The target is a type II toxin-antitoxin system RelE/ParE family toxin from Rhodobacterales.

Target sequence: MQVLAHPLLRRDIEGLAEHVHAVSGSADAARRRLREVHDLIEQVIENPSLGTSVGEALPGWRVRHGGRGRRITLVFRHDAEADEIHLALVSFGGEDWANRSPGRTTHFPDR

Starting nanobody (VHH), numbered sequentially along the chain: DVQLVESGGGLVQPGGSLRLSCAASESISRSVIMAWYRQGPGEQRELVAVILLNVGTNYADSVKGRFTISRDNAKNMVYLLMSNLRPEDTAVYYCNRDGGRPWGQGTQVTVSS

A model of the two together, with the target as the first chain:
């Protein structure tokens, strides 16, 4: 199984870490949140049926929340025919992941 | 499929340092998670260090502050810099991409006086 990141996923994760550092004043708090992002991604890789459907507008796309207080959100899709998992976005807290999801379903890098 | 080949292990005295290397047969620039695991004699394989998209690093508590994971996408390499080594760090070390299989042969690290 191959895991593909949307080109903007890196910016999502960087923004999450920057935000947590800015709010808490703690690099350690930001690192702990990044650990939670990693754990959430690993859970999805292990079991892509986790989470709930994003909705009819984005068939096959799912969302799963994780981390302390369920404040981390991962939007993803499992393409069983290609044996791929596509990671579209990561959001934190009250960010509008649902509104952001349609713009993230394309432009995944070629294999 | 990407093949991963670990190297750089060896025999070292306590307090010493080693740098492990993981060479990939194909580009790793699209890999979300690169990780190092280790397995001691009679033990289960355990996560040692992970790097997420060149942004986030995370370490097992037992190695925090002593080990550093890094990746060089241009060279298709992942590294584990190990310092202040202890006897309990003795294990076969494995590189891994996105939780995938198969595991490589690994590289043996032995810390002994």
């Amino acid at each position: 199984m191959q895991v593909l990141a949307h080109p903007l996923l890196r910016r999502d994760i960087e923004g999450l870490a920057e935000h947590v550092h800015a709010v808490s004043g703690s690099a350690d708090a930001a690192r702990r949140r990044l650990r939670e992002v990693h754990d959430l991604i690993e859970q999805v890789i292990e079991n892509p049926s986790l989470g709930t459907s994003v909705g009819e507008a984005l068939p096959g796309w799912r969302v799963r929340h994780g981390g302390r207080g369920r404040r981390i959100t991962l939007v993803f899709r499992h393409d069983a025919e290609a044996d791929e998992i596509h990671l579209a976005l990561v959001s934190f807290g009250g960010e509008d992941w649902a509104n952001r999801s349609p713009g993230r379903t394309t432009h995944f890098p070629d294999r | 499929d990407v093949q991963l080949v670990e190297s750089g292990g060896g025999l070292v005295q306590p307090g010493g340092s080693l740098r492990l290397s993981c060479a990939a047969s194909e580009s790793i620039s699209r890999s979300v998670i690169m990780a190092w695991y280790r397995q001691g004699p009679g033990e289960q394989r355990e996560l040692v260090a992970v790097i997420l998209l060149n942004v986030g690093t995370n370490y097992a508590d037992s190695v925090k502050g002593r080990f550093t994971i890094s990746r060089d996408n241009a060279k298709n390499m992942v590294y584990l810099l190990m310092s202040n080594l202890r006897p309990e760090d003795t294990a076969v070390y494995y590189c891994n991409r996105d939780g995938g299989r198969p595991w490589g042969q690994g590289t043996q690290v032995t810390v002994s006086s």

All structures and all shifts in binding described here are computed, and none has been confirmed by experiment.

Versus the starting design, V32F+N58Q is predicted to bind worse. The changes enlarge a hydrophobic side chain in CDR1 and lengthen an amide in CDR2. Neither design can be placed reliably on the target, so contacts cannot explain the loss, and the starting design remains the incumbent.

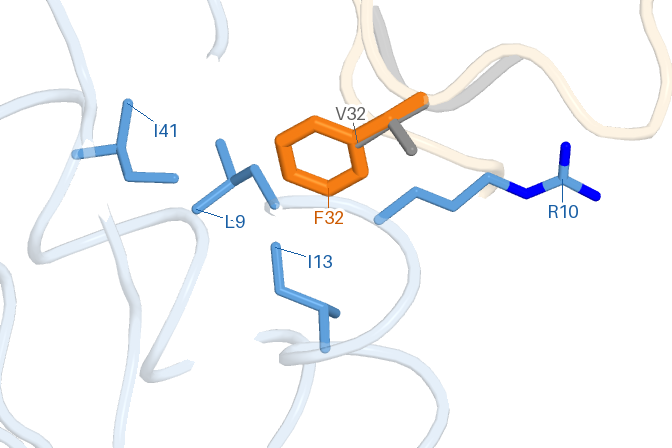
V32F near target Leu9, Arg10, Ile13 and Ile41, with the earlier binder overlaid on the new pose (old side chain gray, new orange, target residues blue). In every panel, a dashed line is a polar contact in that particular model; the text counts only contacts that most of the models share.

Carrying I33P+N58D, the binder is expected to attach less firmly. Proline constrains the CDR1 backbone and removes an amide hydrogen, while aspartate adds negative charge to CDR2. With the binding mode still uncertain, either could be responsible, and both are dropped.

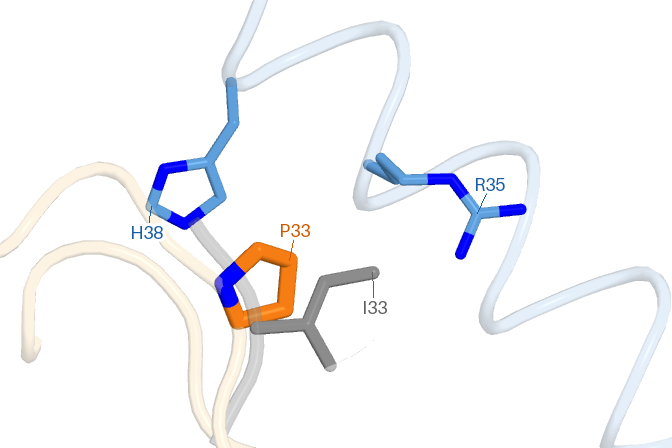
I33P near target Arg35 and His38, with the earlier binder overlaid.

The computed effect of I33V is to lower affinity. Trimming one carbon from this CDR1 side chain yields no dependable placement, so the structural cause is unknown. The binder keeps Ile33.

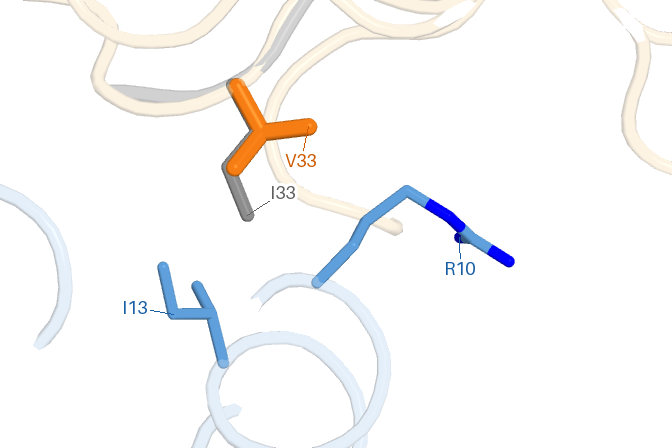
I33V near target Arg10 and Ile13, with the earlier binder overlaid.

For I33T+V55Y, the prediction is a loss in affinity. CDR1 gains a small polar residue and CDR2 a large aromatic one, but no trustworthy interface emerges to separate their effects. Neither is retained.

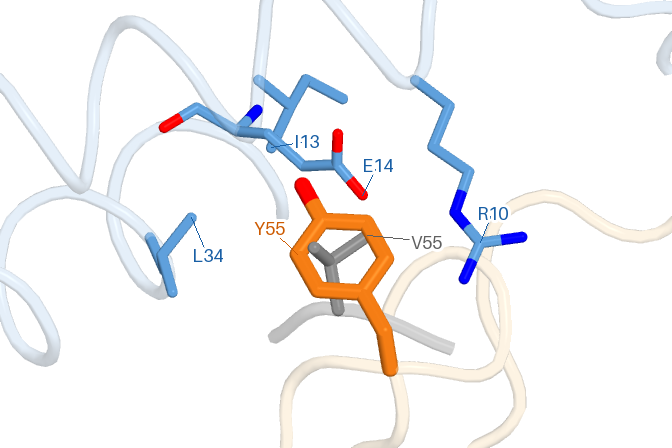
V55Y near target Arg10, Ile13, Glu14 and Leu34.

Versus the incumbent, G56Q is predicted to bind about equally well. Adding a flexible, polar side chain at this CDR2 position leaves the binder's orientation unresolved, and the change is not adopted.

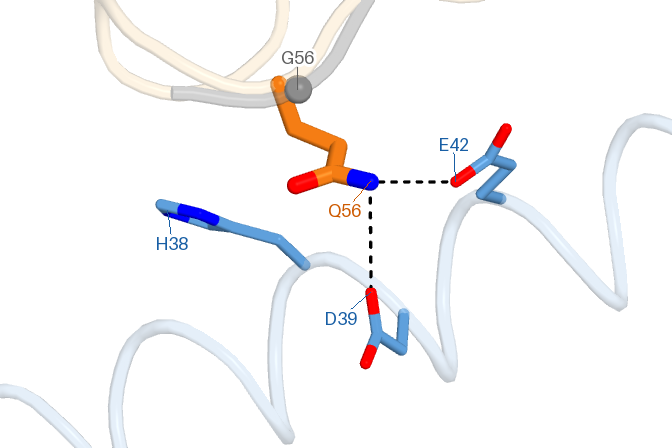
G56Q near target His38, Asp39 and Glu42, with the earlier binder overlaid.

With L52F, the binder is expected to attach less firmly. A rigid ring replaces a branched aliphatic side chain in CDR2, but the complex is too uncertain to show why this is unfavorable. The incumbent stands.

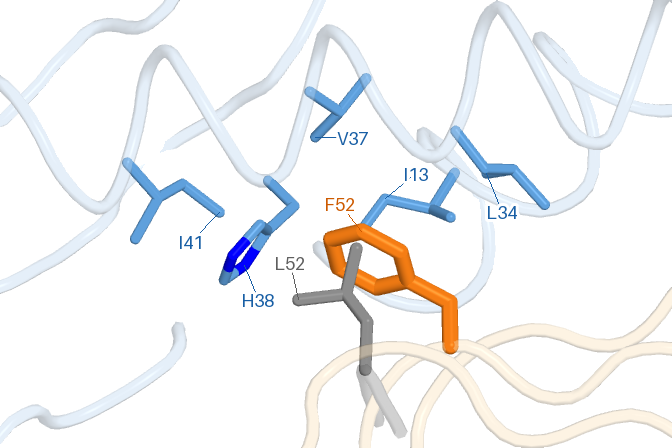
L52F near target Ile13, Leu34, Val37, His38 and Ile41.

The modelled effect of L52V is to lower affinity, again without interpretable contacts. Since both a larger and a smaller hydrophobic residue fare worse, leucine's size or shape may suit this position. Binder Leu52 stays.

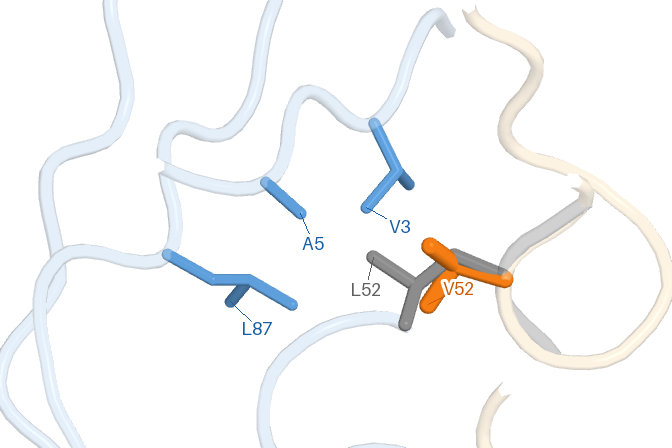
L52V near target Val3, Ala5 and Leu87, with the earlier binder overlaid.

For R30Y, the prediction is a loss in affinity. The change exchanges a flexible, positively charged CDR1 side chain for a neutral aromatic one. Neither residue has well-defined partners, and the starting design remains the incumbent.

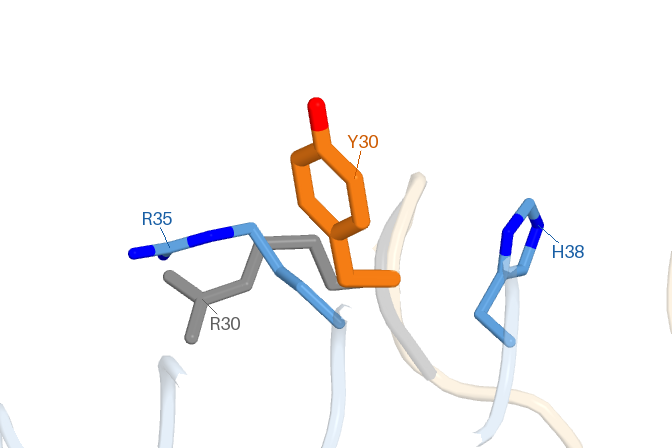
R30Y near target Arg35 and His38, with the earlier binder overlaid.

Versus the incumbent, G56Y is predicted to bind better. The complex now takes a defined arrangement, with Tyr56 in CDR2 lying against the target's helical residues Arg31, Leu34, Arg35 and His38. A broad ring can cover leucine, histidine and the aliphatic stems of arginines, which may explain why tyrosine helps where glutamine does not. This variant becomes the incumbent.

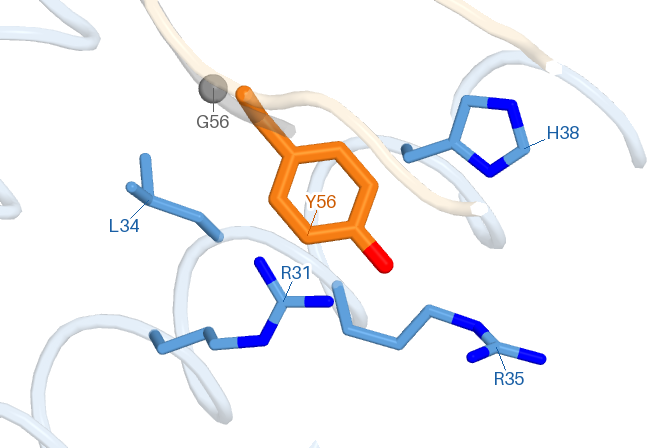
G56Y with target Arg31, Leu34, Arg35 and His38.

Carrying D98Y, the binder is expected to attach more firmly. In CDR3, Asp98 rests against target Val3, whereas Tyr98 meets target Glu42 and Ile45 and hydrogen-bonds to Glu46. Replacing a negative charge with a hydrogen-bond donor near two glutamates plausibly accounts for the gain. The change is carried forward, although binder Asn58 loses a hydrogen bond to target Arg31.

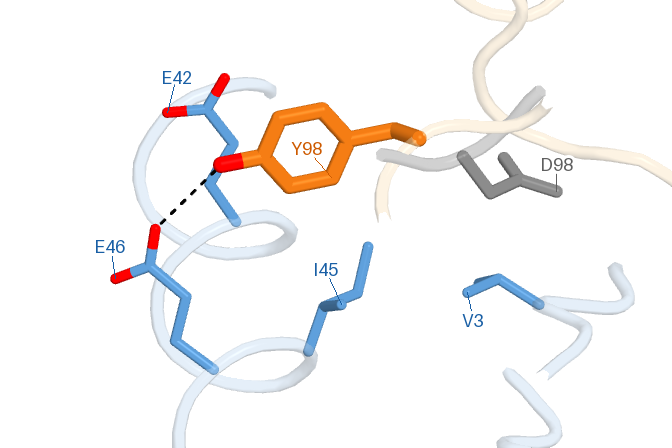
D98Y with target Val3, Glu42, Ile45 and Glu46.

The computed effect of T57D+Y98R is to raise affinity. Binder Arg98 keeps the packing against target Glu42 and Ile45, trading the hydrogen bond to Glu46 for a salt bridge with Glu42. In CDR2, Asp57 hydrogen-bonds through its backbone to target Arg31, just as threonine does. Both new charges complement their surroundings, so the salt bridge cannot take sole credit. Both changes enter the incumbent.

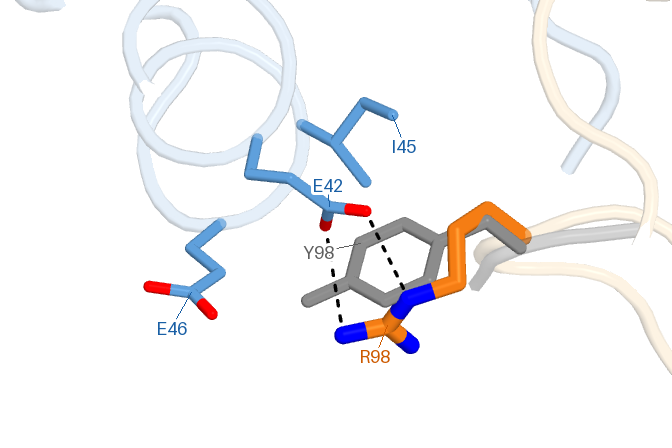
Y98R with target Glu42, Ile45 and Glu46.

For R30W, the prediction is a loss in affinity. Binder Arg30 makes two hydrogen bonds to the backbone of target Ala5, one from its main chain and one from its side chain. Tryptophan keeps only the former and adds contact with target Pro109. Binder Val32 also loses its backbone bond to target Val3, and binder Leu53 leaves target Leu9, suggesting that the bulky ring unsettles the surrounding interface. The change is discarded.

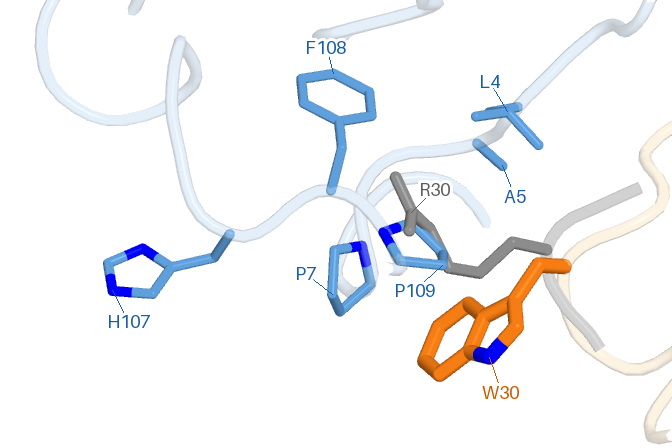
R30W with target Leu4, Ala5, His107 and Pro109.

Versus the incumbent, I33L+G100Y is predicted to bind about equally well. Binder Leu33 sits against target His38 as isoleucine does, and Tyr100 in CDR3, like glycine, only grazes target Met1. The nearly unchanged contacts fit the neutral outcome, and the incumbent stands.

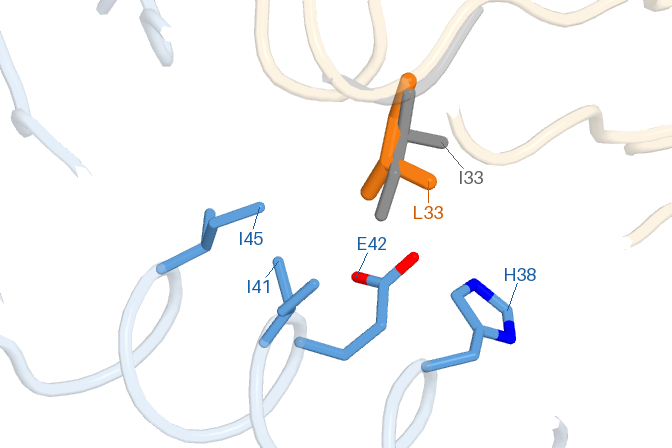
I33L with target His38, Ile41, Glu42 and Ile45.

Carrying V32M+D57E, the binder is expected to attach with similar firmness. Binder Met32 preserves the backbone bond to target Val3 and the packing with Val3 and Leu87, while exchanging target Leu4 and Ala5 for Leu9 and Ile41. Binder Glu57 retains the backbone bond to target Arg31.

Elsewhere, binder Arg30 gains contacts with target His107 and Phe108, and binder Asn54 bonds to target Arg10, but binder Ile33 and Leu52 part from target His38 and Ile41, respectively. Gains and losses appear to cancel, and neither change is kept.

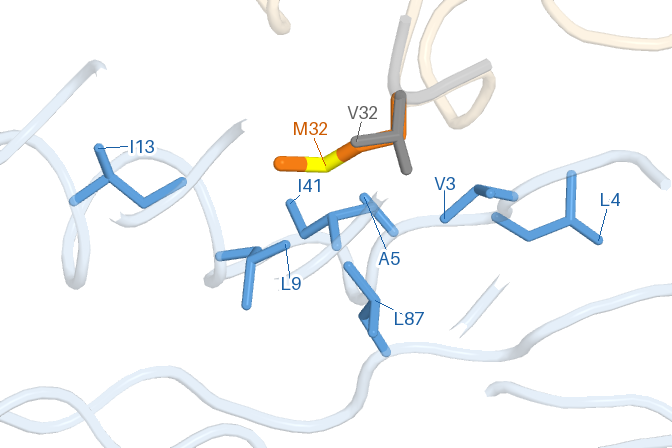
V32M with target Val3, Leu4, Ala5, Leu9, Ile41 and Leu87.

The modelled effect of Y56V is to lower affinity sharply. Where binder Tyr56 spans target Arg31, Leu34, Arg35 and His38, valine reaches only Leu34. Binder Val50 replaces Ile33 against target His38, and binder Asp57 loses its bond to target Arg31. Hydrophobicity alone seems insufficient here without the ring's reach and flat surface. Tyr56 stays in the incumbent.

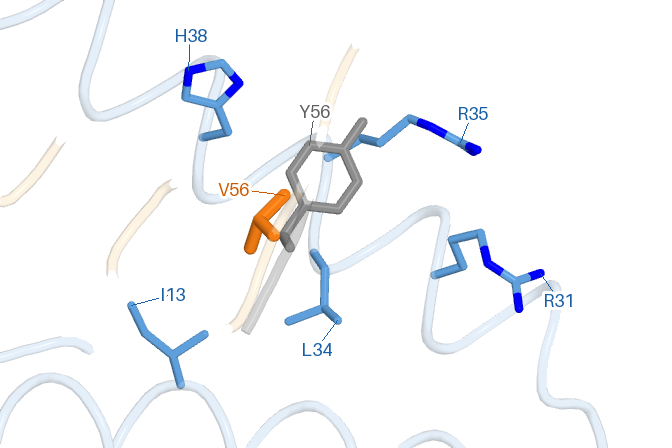
Y56V with target Arg31, Leu34, Arg35 and His38.

For R30N, the prediction is a loss in affinity. Binder Asn30 makes no persistent contact, giving up both of arginine's hydrogen bonds to target Ala5. Although polar, its side chain may be too short to reach that backbone. The incumbent is unchanged.

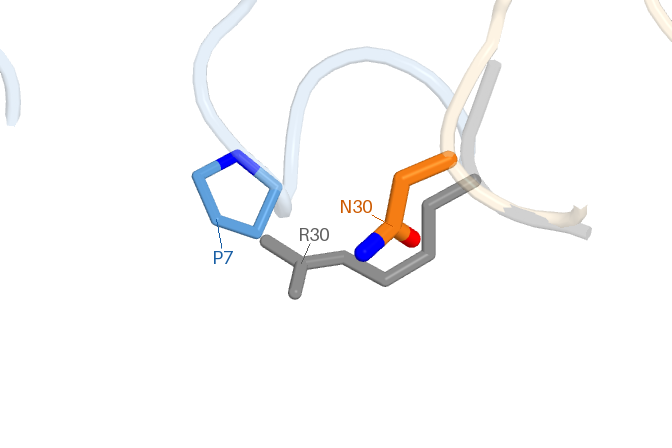
R30N near target Pro7, with the earlier binder overlaid.

Versus the incumbent, V32W is predicted to bind far worse. Binder Val32 pairs its backbone with target Val3 and fits against Val3, Leu4, Ala5 and Leu87. Tryptophan keeps target Leu87 and reaches Leu9, Ile13 and Ile41, but forfeits the pairing. Binder Arg30 also loses its bonds to target Ala5, and binder Ile33 its contact with target His38. The large ring probably pushes CDR1 away from the target strand, and the change is rejected.

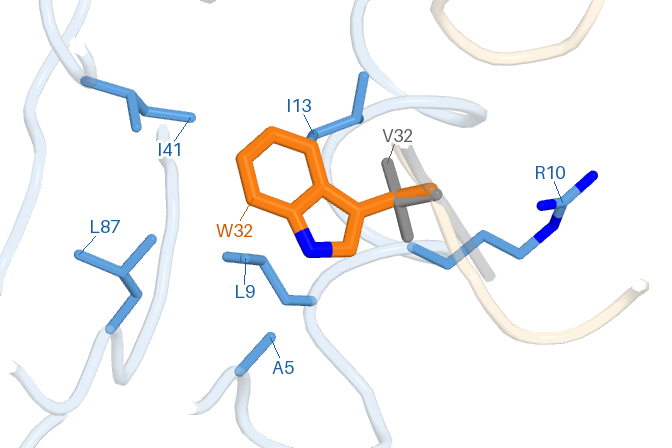
V32W near target Ala5, Leu9, Ile13, Ile41 and Leu87, with the earlier binder overlaid.

Carrying R30Q+G100Y, the binder is expected to attach more firmly. Binder Gln30 preserves both hydrogen bonds to target Ala5, adds one to the backbone of target His107 and lies against target Leu4. Binder Tyr100 rests on target Gln2, where glycine merely brushes Met1. Glutamine may offer the reach that asparagine lacks without aromatic bulk. G100Y brings no gain alongside I33L, which hints at a role for R30Q, but neither change is tested alone. Both are kept.

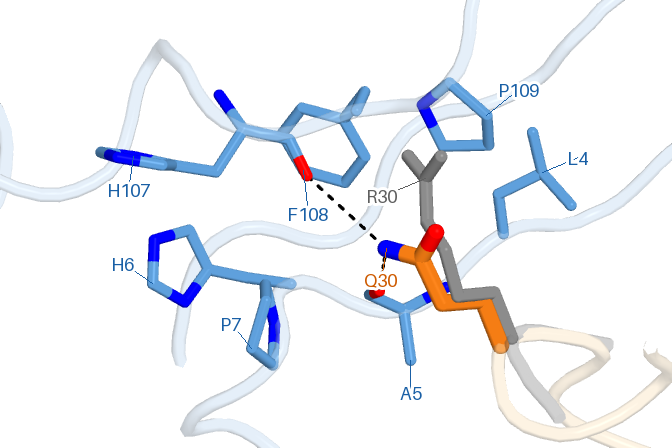
R30Q with target Leu4, Ala5, His6 and His107.

The best design overall is R30Q+G56Y+T57D+D98R+G100Y. It has a confidently modelled interface and is predicted to bind far better than the starting nanobody.

Final sequence: DVQLVESGGGLVQPGGSLRLSCAASESISQSVIMAWYRQGPGEQRELVAVILLNVYDNYADSVKGRFTISRDNAKNMVYLLMSNLRPEDTAVYYCNRRGYRPWGQGTQVTVSS

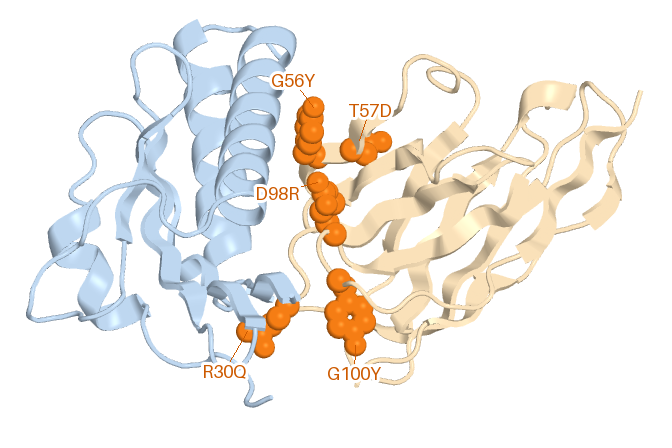
The final complex, with the target pale blue, the binder pale orange and side chains that differ from the start as orange spheres.

The predictions favor a binder that pairs its backbone with the target's N-terminal segment while covering the neighboring helices. Binder Gln30, Val32 and Gly99 make main-chain hydrogen bonds with target Ala5, Val3 and Met1, respectively. Binder position 30 appears to need a long, flexible hydrogen-bond donor such as glutamine or arginine. Position 32 suits a modest hydrophobic residue such as valine, with methionine tolerated alongside D57E.

On the helices, the clearest preference is for tyrosine at binder position 56, spread across target Arg31, Leu34, Arg35 and His38. Binder Ile33, Leu52, Leu53 and Val55 supply further aliphatic packing, and the backbone of position 57 holds target Arg31. Binder position 98 faces the acidic patch around target Glu42, where tyrosine is preferred to aspartate and arginine, introduced together with Asp57, does best.

The same predictions argue against aromatic residues or the shorter asparagine at binder position 30, bulky rings at 32, valine at 56 and negative charge at 98. They also disfavor valine at 33 and phenylalanine or valine at 52, though only in designs lacking a defined binding mode. New hydrophobic contacts appear to be a poor trade when they cost the backbone pairing with the target strand.